Fitting a nanobody to a helical surface of an HPt domain-containing protein

A helical protein surface poses a mixed chemical problem. Much of its backbone is already hydrogen-bonded, and its exposed side chains set leucine and tryptophan beside glutamine and serine, so a binder must cover hydrophobic groups without stranding polar ones. The target here, an HPt domain-containing protein from an unclassified Picosynechococcus, presents such a surface to a nanobody. All structures and changes in binding come from a computational model, not from measurement.

Target sequence: MFDDSRLAAEISLDDLMEIVSDDVEVLKDVLKSFLEDAPKLLQEMQNGLLSQDLETIERNAHTLKSNSRLFRAKIFAEQCQALEDNARQSNWSSVTVQVPKLCQNFQVIARVLTAKLEQL

Starting nanobody: EVQLAESGGGLVEPGGSLRLSCAASGRPISEMLLGWGRQAPGKQRELVATIGINGIINYVDSVKGRFTISRDNAKNTVYLQMNSLKPEDTAVYYCNAYFLNVLGILSTSWGQGTQVTVSS

Backbone model:
Amino acid sequence: MFDDSRLAAEISLDDLMEIVSDDVEVLKDVLKSFLEDAPKLLQEMQNGLLSQDLETIERNAHTLKSNSRLFRAKIFAEQCQALEDNARQSNWSSVTVQVPKLCQNFQVIARVLTAKLEQL
Amino acid sequence: EVQLAESGGGLVEPGGSLRLSCAASGRPISEMLLGWGRQAPGKQRELVATIGINGIINYVDSVKGRFTISRDNAKNTVYLQMNSLKPEDTAVYYCNAYFLNVLGILSTSWGQGTQVTVSS
Repeated sequence: MFDDSRLAAEISLDDLMEIVSDDVEVLKDVLKSFLEDAPKLLQEMQNGLLSQDLETIERNAHTLKSNSRLFRAKIFAEQCQALEDNARQSNWSSVTVQVPKLCQNFQVIARVLTAKLEQL
Repeated sequence: EVQLAESGGGLVEPGGSLRLSCAASGRPISEMLLGWGRQAPGKQRELVATIGINGIINYVDSVKGRFTISRDNAKNTVYLQMNSLKPEDTAVYYCNAYFLNVLGILSTSWGQGTQVTVSS
């Protein structure tokens, strides 16, 4: 059982800043793109859940997992990985529980990243 | 807001049959992912059957071939036909719905449950 504080506490921009060679404007652009794109991925997962479209869920979970690692959101990325794995294995019962939980947990991630973006 | 009311539970001998019904109100079931979950004593609730908005049906392995989920959109009702019942099917059975609320956010509702007891 993870709570909001554990999800938030690991988030760091240090790795991304190193990747972009300390270019703050590039860092801001990456953060803005993630905050714009991740909600679209999650909406596609919700629509896929209602339609029982496991392929759509798998694909979007994979992308969200990869993007979350840029911000050291390891717990969230592990949740995306578990969802991707269950969707690939046609474990629809686990997927049905995991999608709403992932959407809820993303709200914590988005709040933290938005606050960090505003401080740059 | 979606309200769910289950009926049809009872005491049955092994090998027997029961039909569960769940009347939904507040929204058309054609807009929902519908399911049946069950919770045995001392265990976590598990989804056992779902029917998606496009009619795609899923079952967990332990009930495949014995349980049939169906729906009647005109009556706003979902059913679970349970055949060849076994003592391990003993549980409280809950009707479940996932739907997008007016804000486009995935929401869930559970009914109050109906007891199914399979005893020799």

Numbering runs sequentially along each chain rather than by an antibody scheme. Initially, the nanobody's CDR1 and CDR3 loops cover target Leu49 and Leu50, with CDR3 also reaching Gln46, Thr96 and Pro100. CDR2 meets target Leu50, Gln52 and Trp92, and framework residues help cover that tryptophan. Each variant is made from, and compared with, the best design so far, called the template. Mutated residues always belong to the binder, and the residues they touch to the target.

L106I alters a CDR3 leucine that rests against target Gln46 and Pro100 and hydrogen-bonds to Gln46 through its backbone. Carrying L106I, the binder is predicted to attach more firmly. Ile106 keeps these contacts and adds target Leu49 and Leu50, while the backbone of binder Gly104 gains a hydrogen bond to Gln46. Branching nearer the backbone probably fits this hydrophobic patch better. The variant becomes the template.

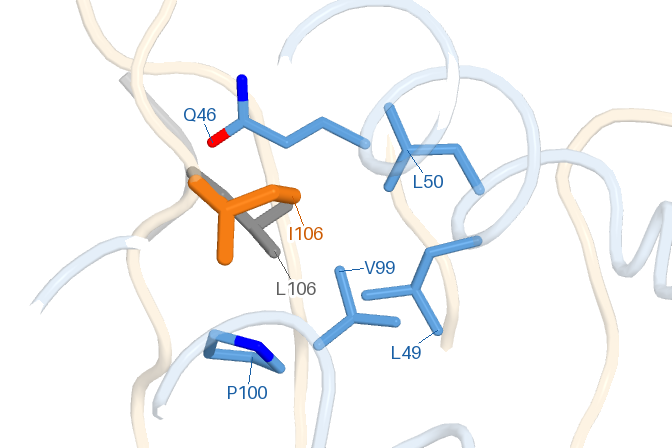
L106I beside target Gln46, Leu49, Leu50 and Pro100, with the old side chain gray, the new one orange and target residues blue. These views use one predicted model apiece and draw its polar contacts as dashes; some don't hold up in repeat predictions, and the text doesn't count them.

L33W, Y98N and I106Y change CDR1 Leu33, which lies against target Leu49, Leu50 and Gln52, Tyr98, which covers Thr96 and Pro100, and the new Ile106. They leave the nanobody a far weaker predicted binder, with no reliable placement. Large rings may crowd the target's leucines, though the lost tyrosine could also matter.

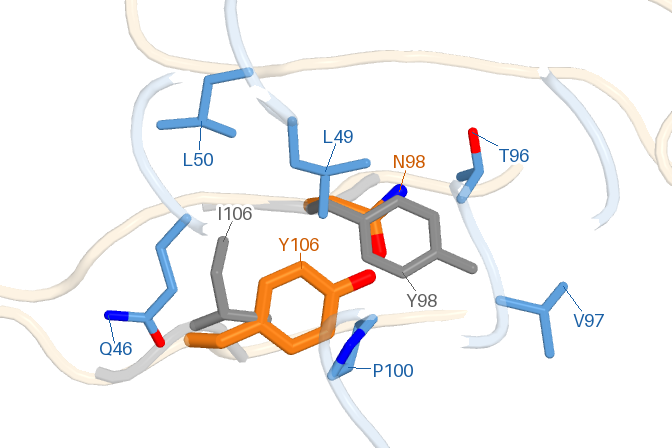
I106Y and Y98N, laid onto the template's pose, with target Gln46, Leu49, Leu50, Thr96 and Pro100.

N58S, Y98V and L100I replace Asn58, which hydrogen-bonds to target Gln52 and touches Trp92, Tyr98 over Thr96 and Pro100, and Leu100 against Gln46 and Leu50. The computed affinity, set against the template, comes out far behind. The complex is too uncertain to interpret, but shorter side chains at 58 and 98 plausibly give up contact.

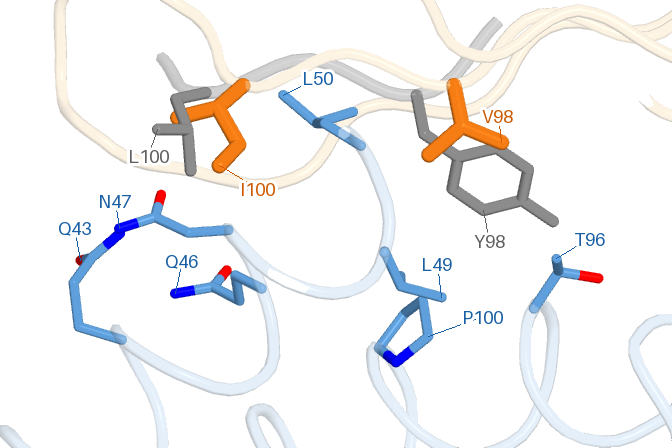
L100I and Y98V with target Gln46, Leu50, Thr96 and Pro100.

Y98N, F99W and I106L remove the ring over target Thr96 and Pro100, enlarge a phenylalanine that grazes Leu50, and reverse the first mutation. Together they weaken predicted binding. Asn98 only brushes target Leu50 and Thr96, Trp99 stays peripheral, and Leu106 withdraws from Leu49 and Leu50. Binder Gly104 loses its hydrogen bond, and a new one from binder Asn54 to the backbone of target Ser51 apparently cannot repay the lost packing.

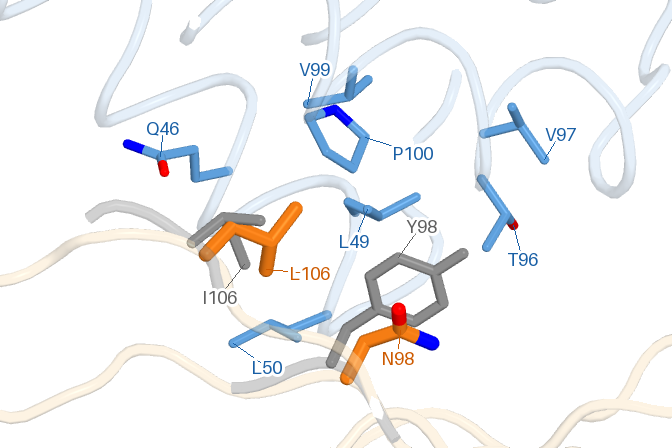
I106L and Y98N with target Gln46, Leu49, Leu50, Thr96 and Pro100.

G52L, N58S and Y98G enlarge a glycine just within reach of target Leu50, shorten the partner of Gln52 and Trp92, and strip the side chain covering Thr96 and Pro100. Modelled binding is much weaker than the template's, and no dependable geometry emerges. Uncovering the proline is one possible cause.

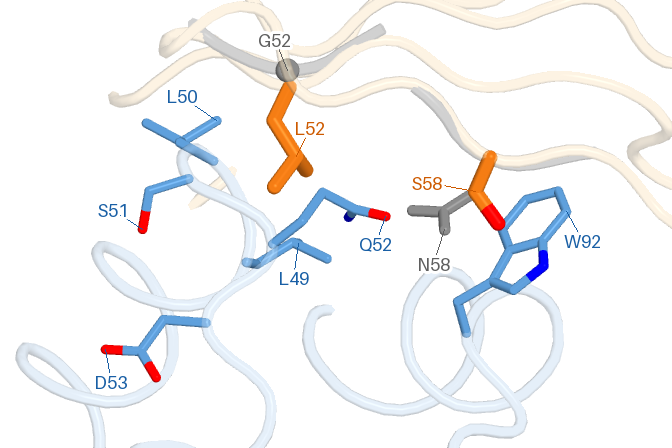
N58S and G52L, superposed on the template's pose, with target Leu50, Gln52 and Trp92.

L100V alone trims the leucine lying against target Gln46 and Leu50. With it, the binder is expected to attach about as firmly as before. Val100 merely skims Leu50, which suggests that the leucine's packing here contributes little. The template keeps Leu100.

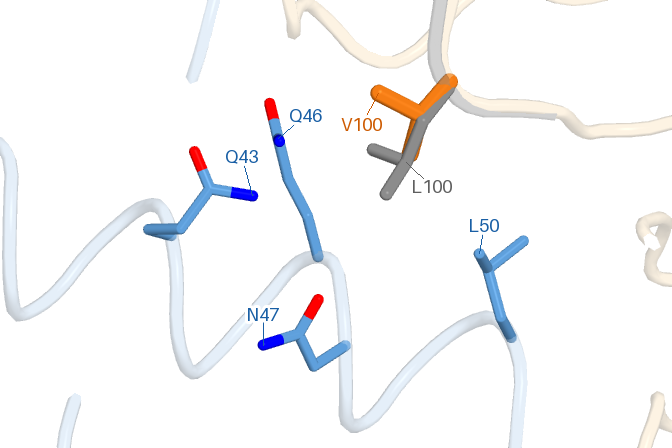
L100V with target Gln43, Gln46, Asn47 and Leu50.

L33Y, I56D and G104A alter the leucine over target Leu49, Leu50 and Gln52, an isoleucine at the fringe of Ser51 and Gln52, and the glycine bonded to Gln46. The result is a far weaker binder in the model, without a settled orientation. Added bulk, a new charge or a less flexible CDR3 backbone could each be responsible.

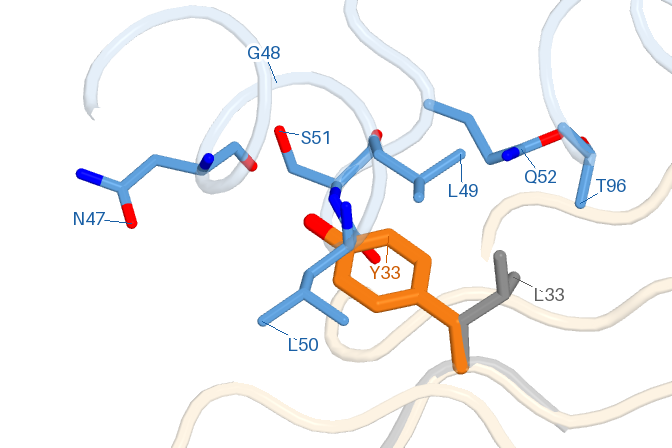
L33Y, laid onto the template's pose, with target Leu49, Leu50 and Gln52.

L33E, I53V and G104I change the same leucine and glycine along with Ile53, which touches target Leu50 and Ser51 and shares a backbone hydrogen bond with Leu50. Predicted affinity falls far behind the template's. New contacts cannot be assigned, although a carboxylate would probably be costly to bury against leucines.

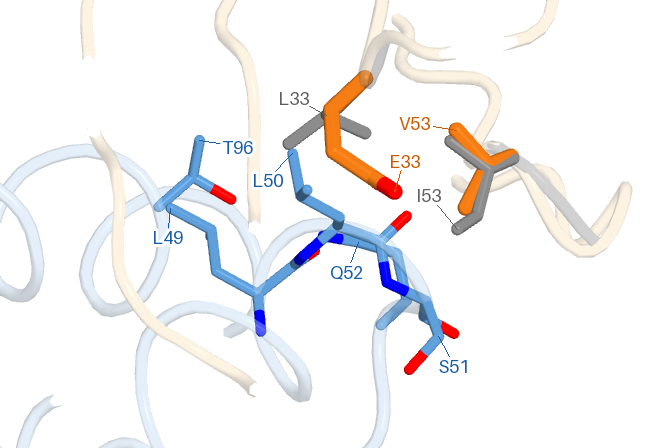
L33E and I53V, superposed on the template's pose, with target Leu49, Leu50, Ser51 and Gln52.

N54K, L100R and I105L replace Asn54, lightly touching target Ser51, Leu100, against Gln46 and Leu50, and Ile105, at the edge of Gln46. The combination weakens computed binding. Lys54 leans on Ser51, Arg100 hydrogen-bonds to target Gln43 and Asn47, and Leu105 remains marginal, while binder Gly104 loses its bond to Gln46. The new polar contacts must compete with water and may not offset that loss.

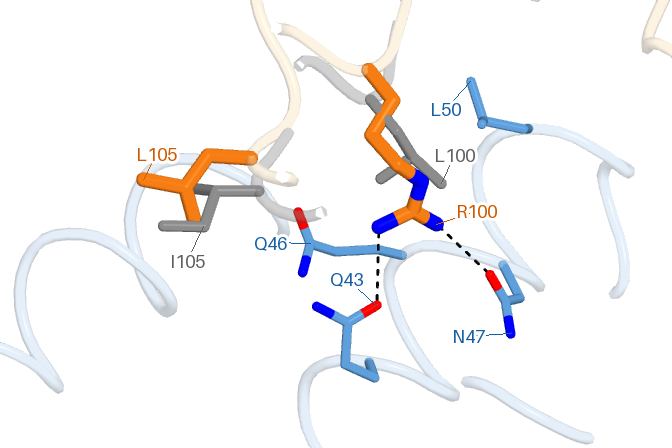
L100R and I105L with target Gln43, Gln46, Asn47 and Leu50.

L33M, L100A and I105V alter two leucines that meet target Leu50 and the isoleucine skirting Gln46. This variant's predicted binding is far weaker than the template's. Its placement is unresolved, but every replacement is nonpolar, so hydrophobicity alone seems insufficient without suitable size and shape.

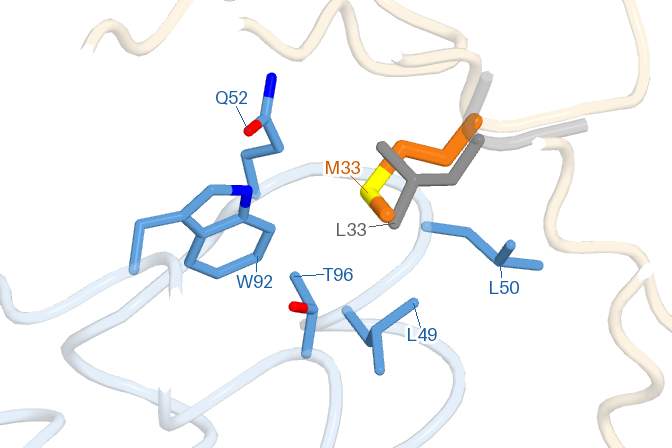
L33M with target Leu49, Leu50, Gln52 and Trp92.

L33I, Y59V and I106L swap isomers at both positions covering target Leu49 and replace a tyrosine that grazes Trp92. Carrying them, the binder is predicted to attach much less firmly, in no well-defined arrangement. Reversing L106I probably explains part of the loss, and the other mutations cannot be separated.

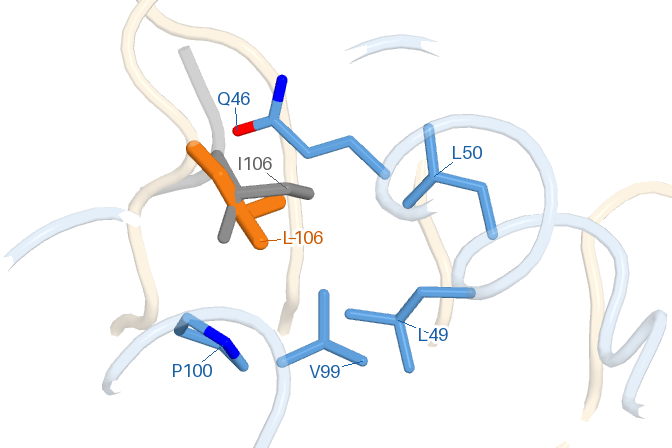
I106L, laid onto the template's pose, with target Gln46, Leu49, Leu50 and Pro100.

N54S, Y59V and L100I change the light contacts with target Ser51 and Trp92 and the leucine against Gln46 and Leu50. They leave a much weaker predicted binder that the model cannot place with confidence. The template's contacts do not explain so large a drop, especially as valine is tolerated at 100.

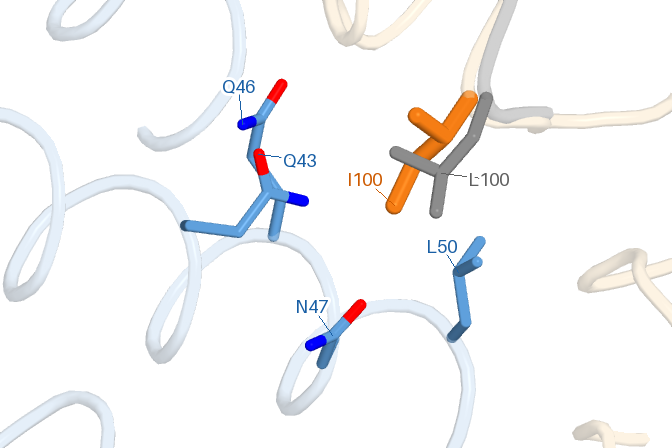
L100I with target Gln43, Gln46, Asn47 and Leu50.

L33T, N58V and Y59V put short, branched residues in place of the leucine over target Leu49 and Leu50, the asparagine bonded to Gln52, and the tyrosine near Trp92. Modelled affinity comes out far behind, with no trustworthy structure. Hydrophobic cover and a hydrogen bond may be lost together.

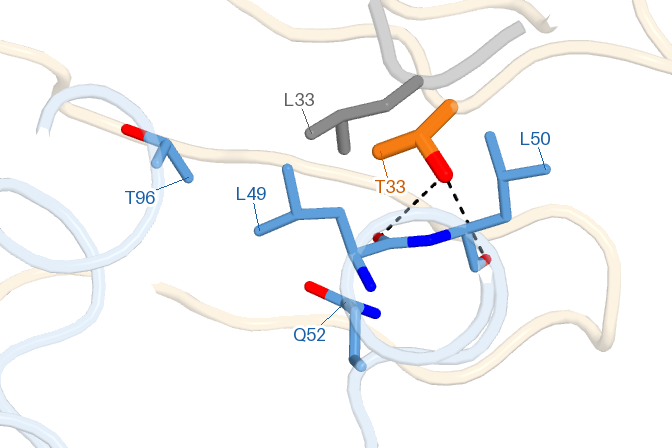
L33T with target Leu49, Leu50, Gln52 and Thr96.

Y98E, F99W and I106L revisit the tyrosine over target Thr96 and Pro100, the phenylalanine near Leu50, and the isoleucine on the leucine patch. They greatly weaken predicted binding and leave the complex ill-defined. This variant differs from the earlier Y98N, F99W and I106L combination only at 98, suggesting that a negative charge suits this spot even less than a neutral amide.

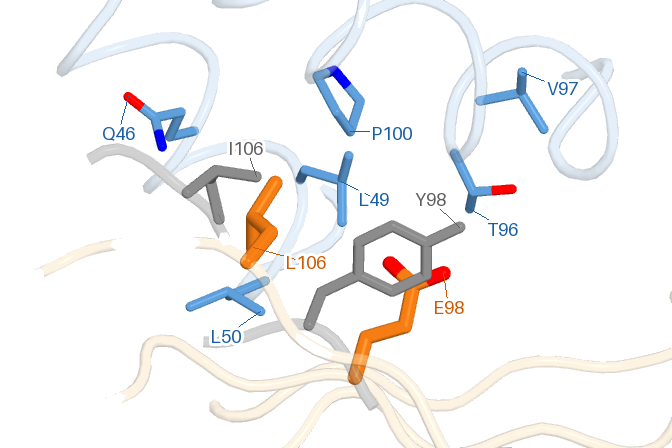
I106L and Y98E with target Leu49, Leu50, Thr96 and Pro100.

G52A, I53T and I56K all lie in CDR2, where Gly52 grazes target Leu50, Ile53 rests on Leu50 and Ser51, and Ile56 skims Ser51 and Gln52. Computed binding is stronger than the template's. Ala52 settles against Ser51, Thr53 keeps the backbone bond and packing with Leu50 while adding a side-chain hydrogen bond to its backbone, and Lys56 lies along Gln52 and bonds to its backbone.

The neighbours adjust too. Binder Asn54 bonds to the backbone of target Ser51, binder Thr50 bonds to target Trp92, and binder Leu33 trades Gln52 for Trp92. Binder Asn58 loses its bond to Gln52, and binder Val60 its contact with Trp92. The target's helix gives way to a loop here, probably freeing backbone carbonyls for these donors, though no single mutation can take the credit. All three pass into the template.

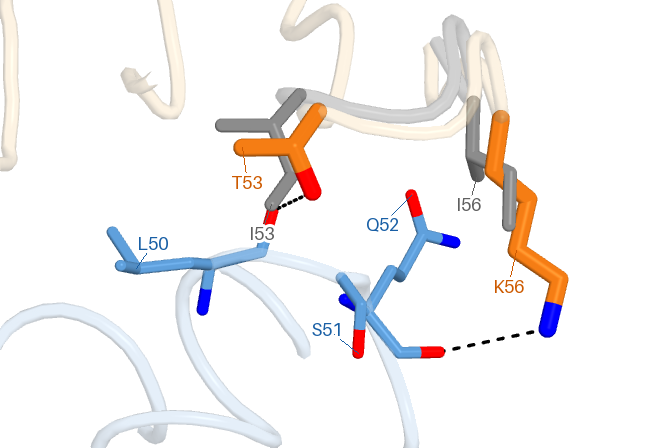
I53T and I56K with target Leu50, Ser51 and Gln52.

L100M, G104Y and I106S change CDR3 residues gathered around target Gln46, including the isoleucine that also covers Leu49, Leu50 and Pro100. With these, the binder is expected to attach far less firmly. No clear binding mode remains; serine probably leaves the patch uncovered, and tyrosine may not fit where glycine sits.

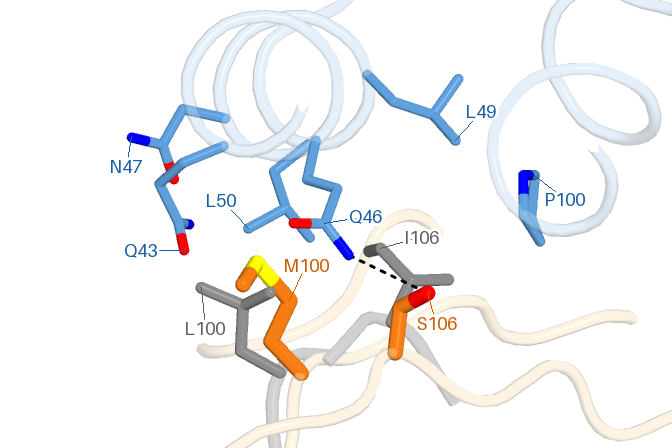
L100M and I106S with target Gln46, Leu49, Leu50 and Pro100.

I57L, Y98F and V102S alter Ile57, which brushes target Gln52, Tyr98, which now lies on Leu49, Thr96 and Pro100 and bonds to the Thr96 backbone, and Val102, which has no steady contact. They leave the nanobody a stronger predicted binder. Phe98 keeps the packing without the hydrogen bond, Leu57 stays marginal, and Ser102 has no consistent partner. The hydroxyl thus appears dispensable, but the contacts do not explain the gain. All three mutations are retained.

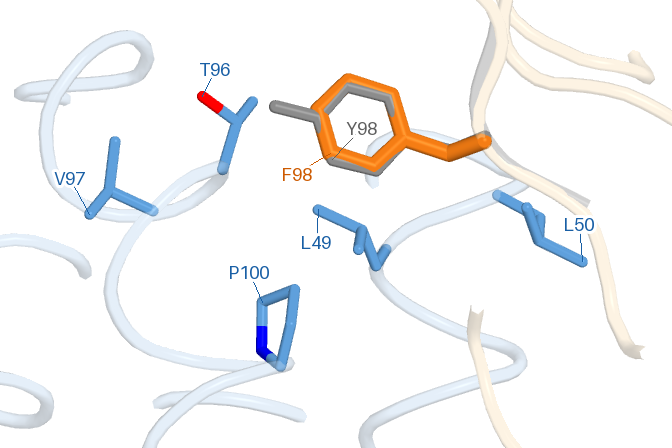
Y98F with target Leu49, Thr96 and Pro100.

This variant is the best overall. It carries G52A, I53T, I56K, I57L, Y98F, V102S and L106I, has a confidently modelled interface, and is predicted to bind far better than the starting nanobody.

Final sequence: EVQLAESGGGLVEPGGSLRLSCAASGRPISEMLLGWGRQAPGKQRELVATIATNGKLNYVDSVKGRFTISRDNAKNTVYLQMNSLKPEDTAVYYCNAFFLNSLGIISTSWGQGTQVTVSS

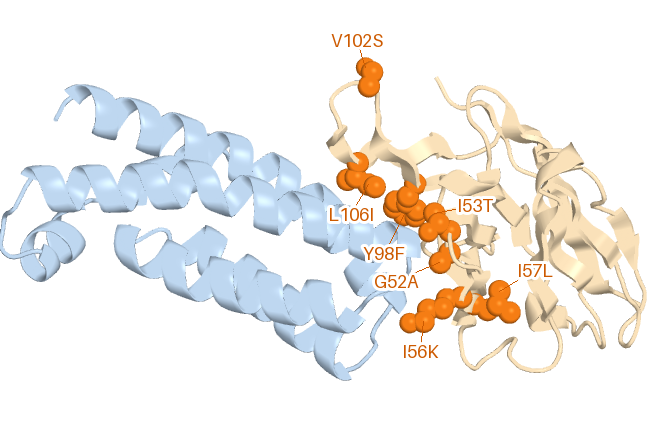
The whole final complex, with the target pale blue, the binder pale orange and side chains that differ from the start as orange spheres.

The predictions favor closely fitted nonpolar cover for target Leu49, Leu50 and Pro100. Isoleucine at binder position 106 is the only gain isolated by a single mutation. It works beside an aromatic ring at 98 and leucine at 33, while position 100 accepts leucine or valine. Around this core, the favored design directs hydrogen-bond donors at binder positions 53, 54 and 56 toward the target backbone from Leu50 to Gln52, meets target Trp92 with binder Leu33, Thr50 and Asn58, and holds target Gln46 through the backbone of binder Gly104 and Ile106.

The predictions disfavor replacing binder Leu33, Asn58 or Gly104, or placing valine at 59, a small or acidic residue at 98, or serine or tyrosine at 106. Because these mutations appear only in combinations, each is a caution rather than an established individual effect.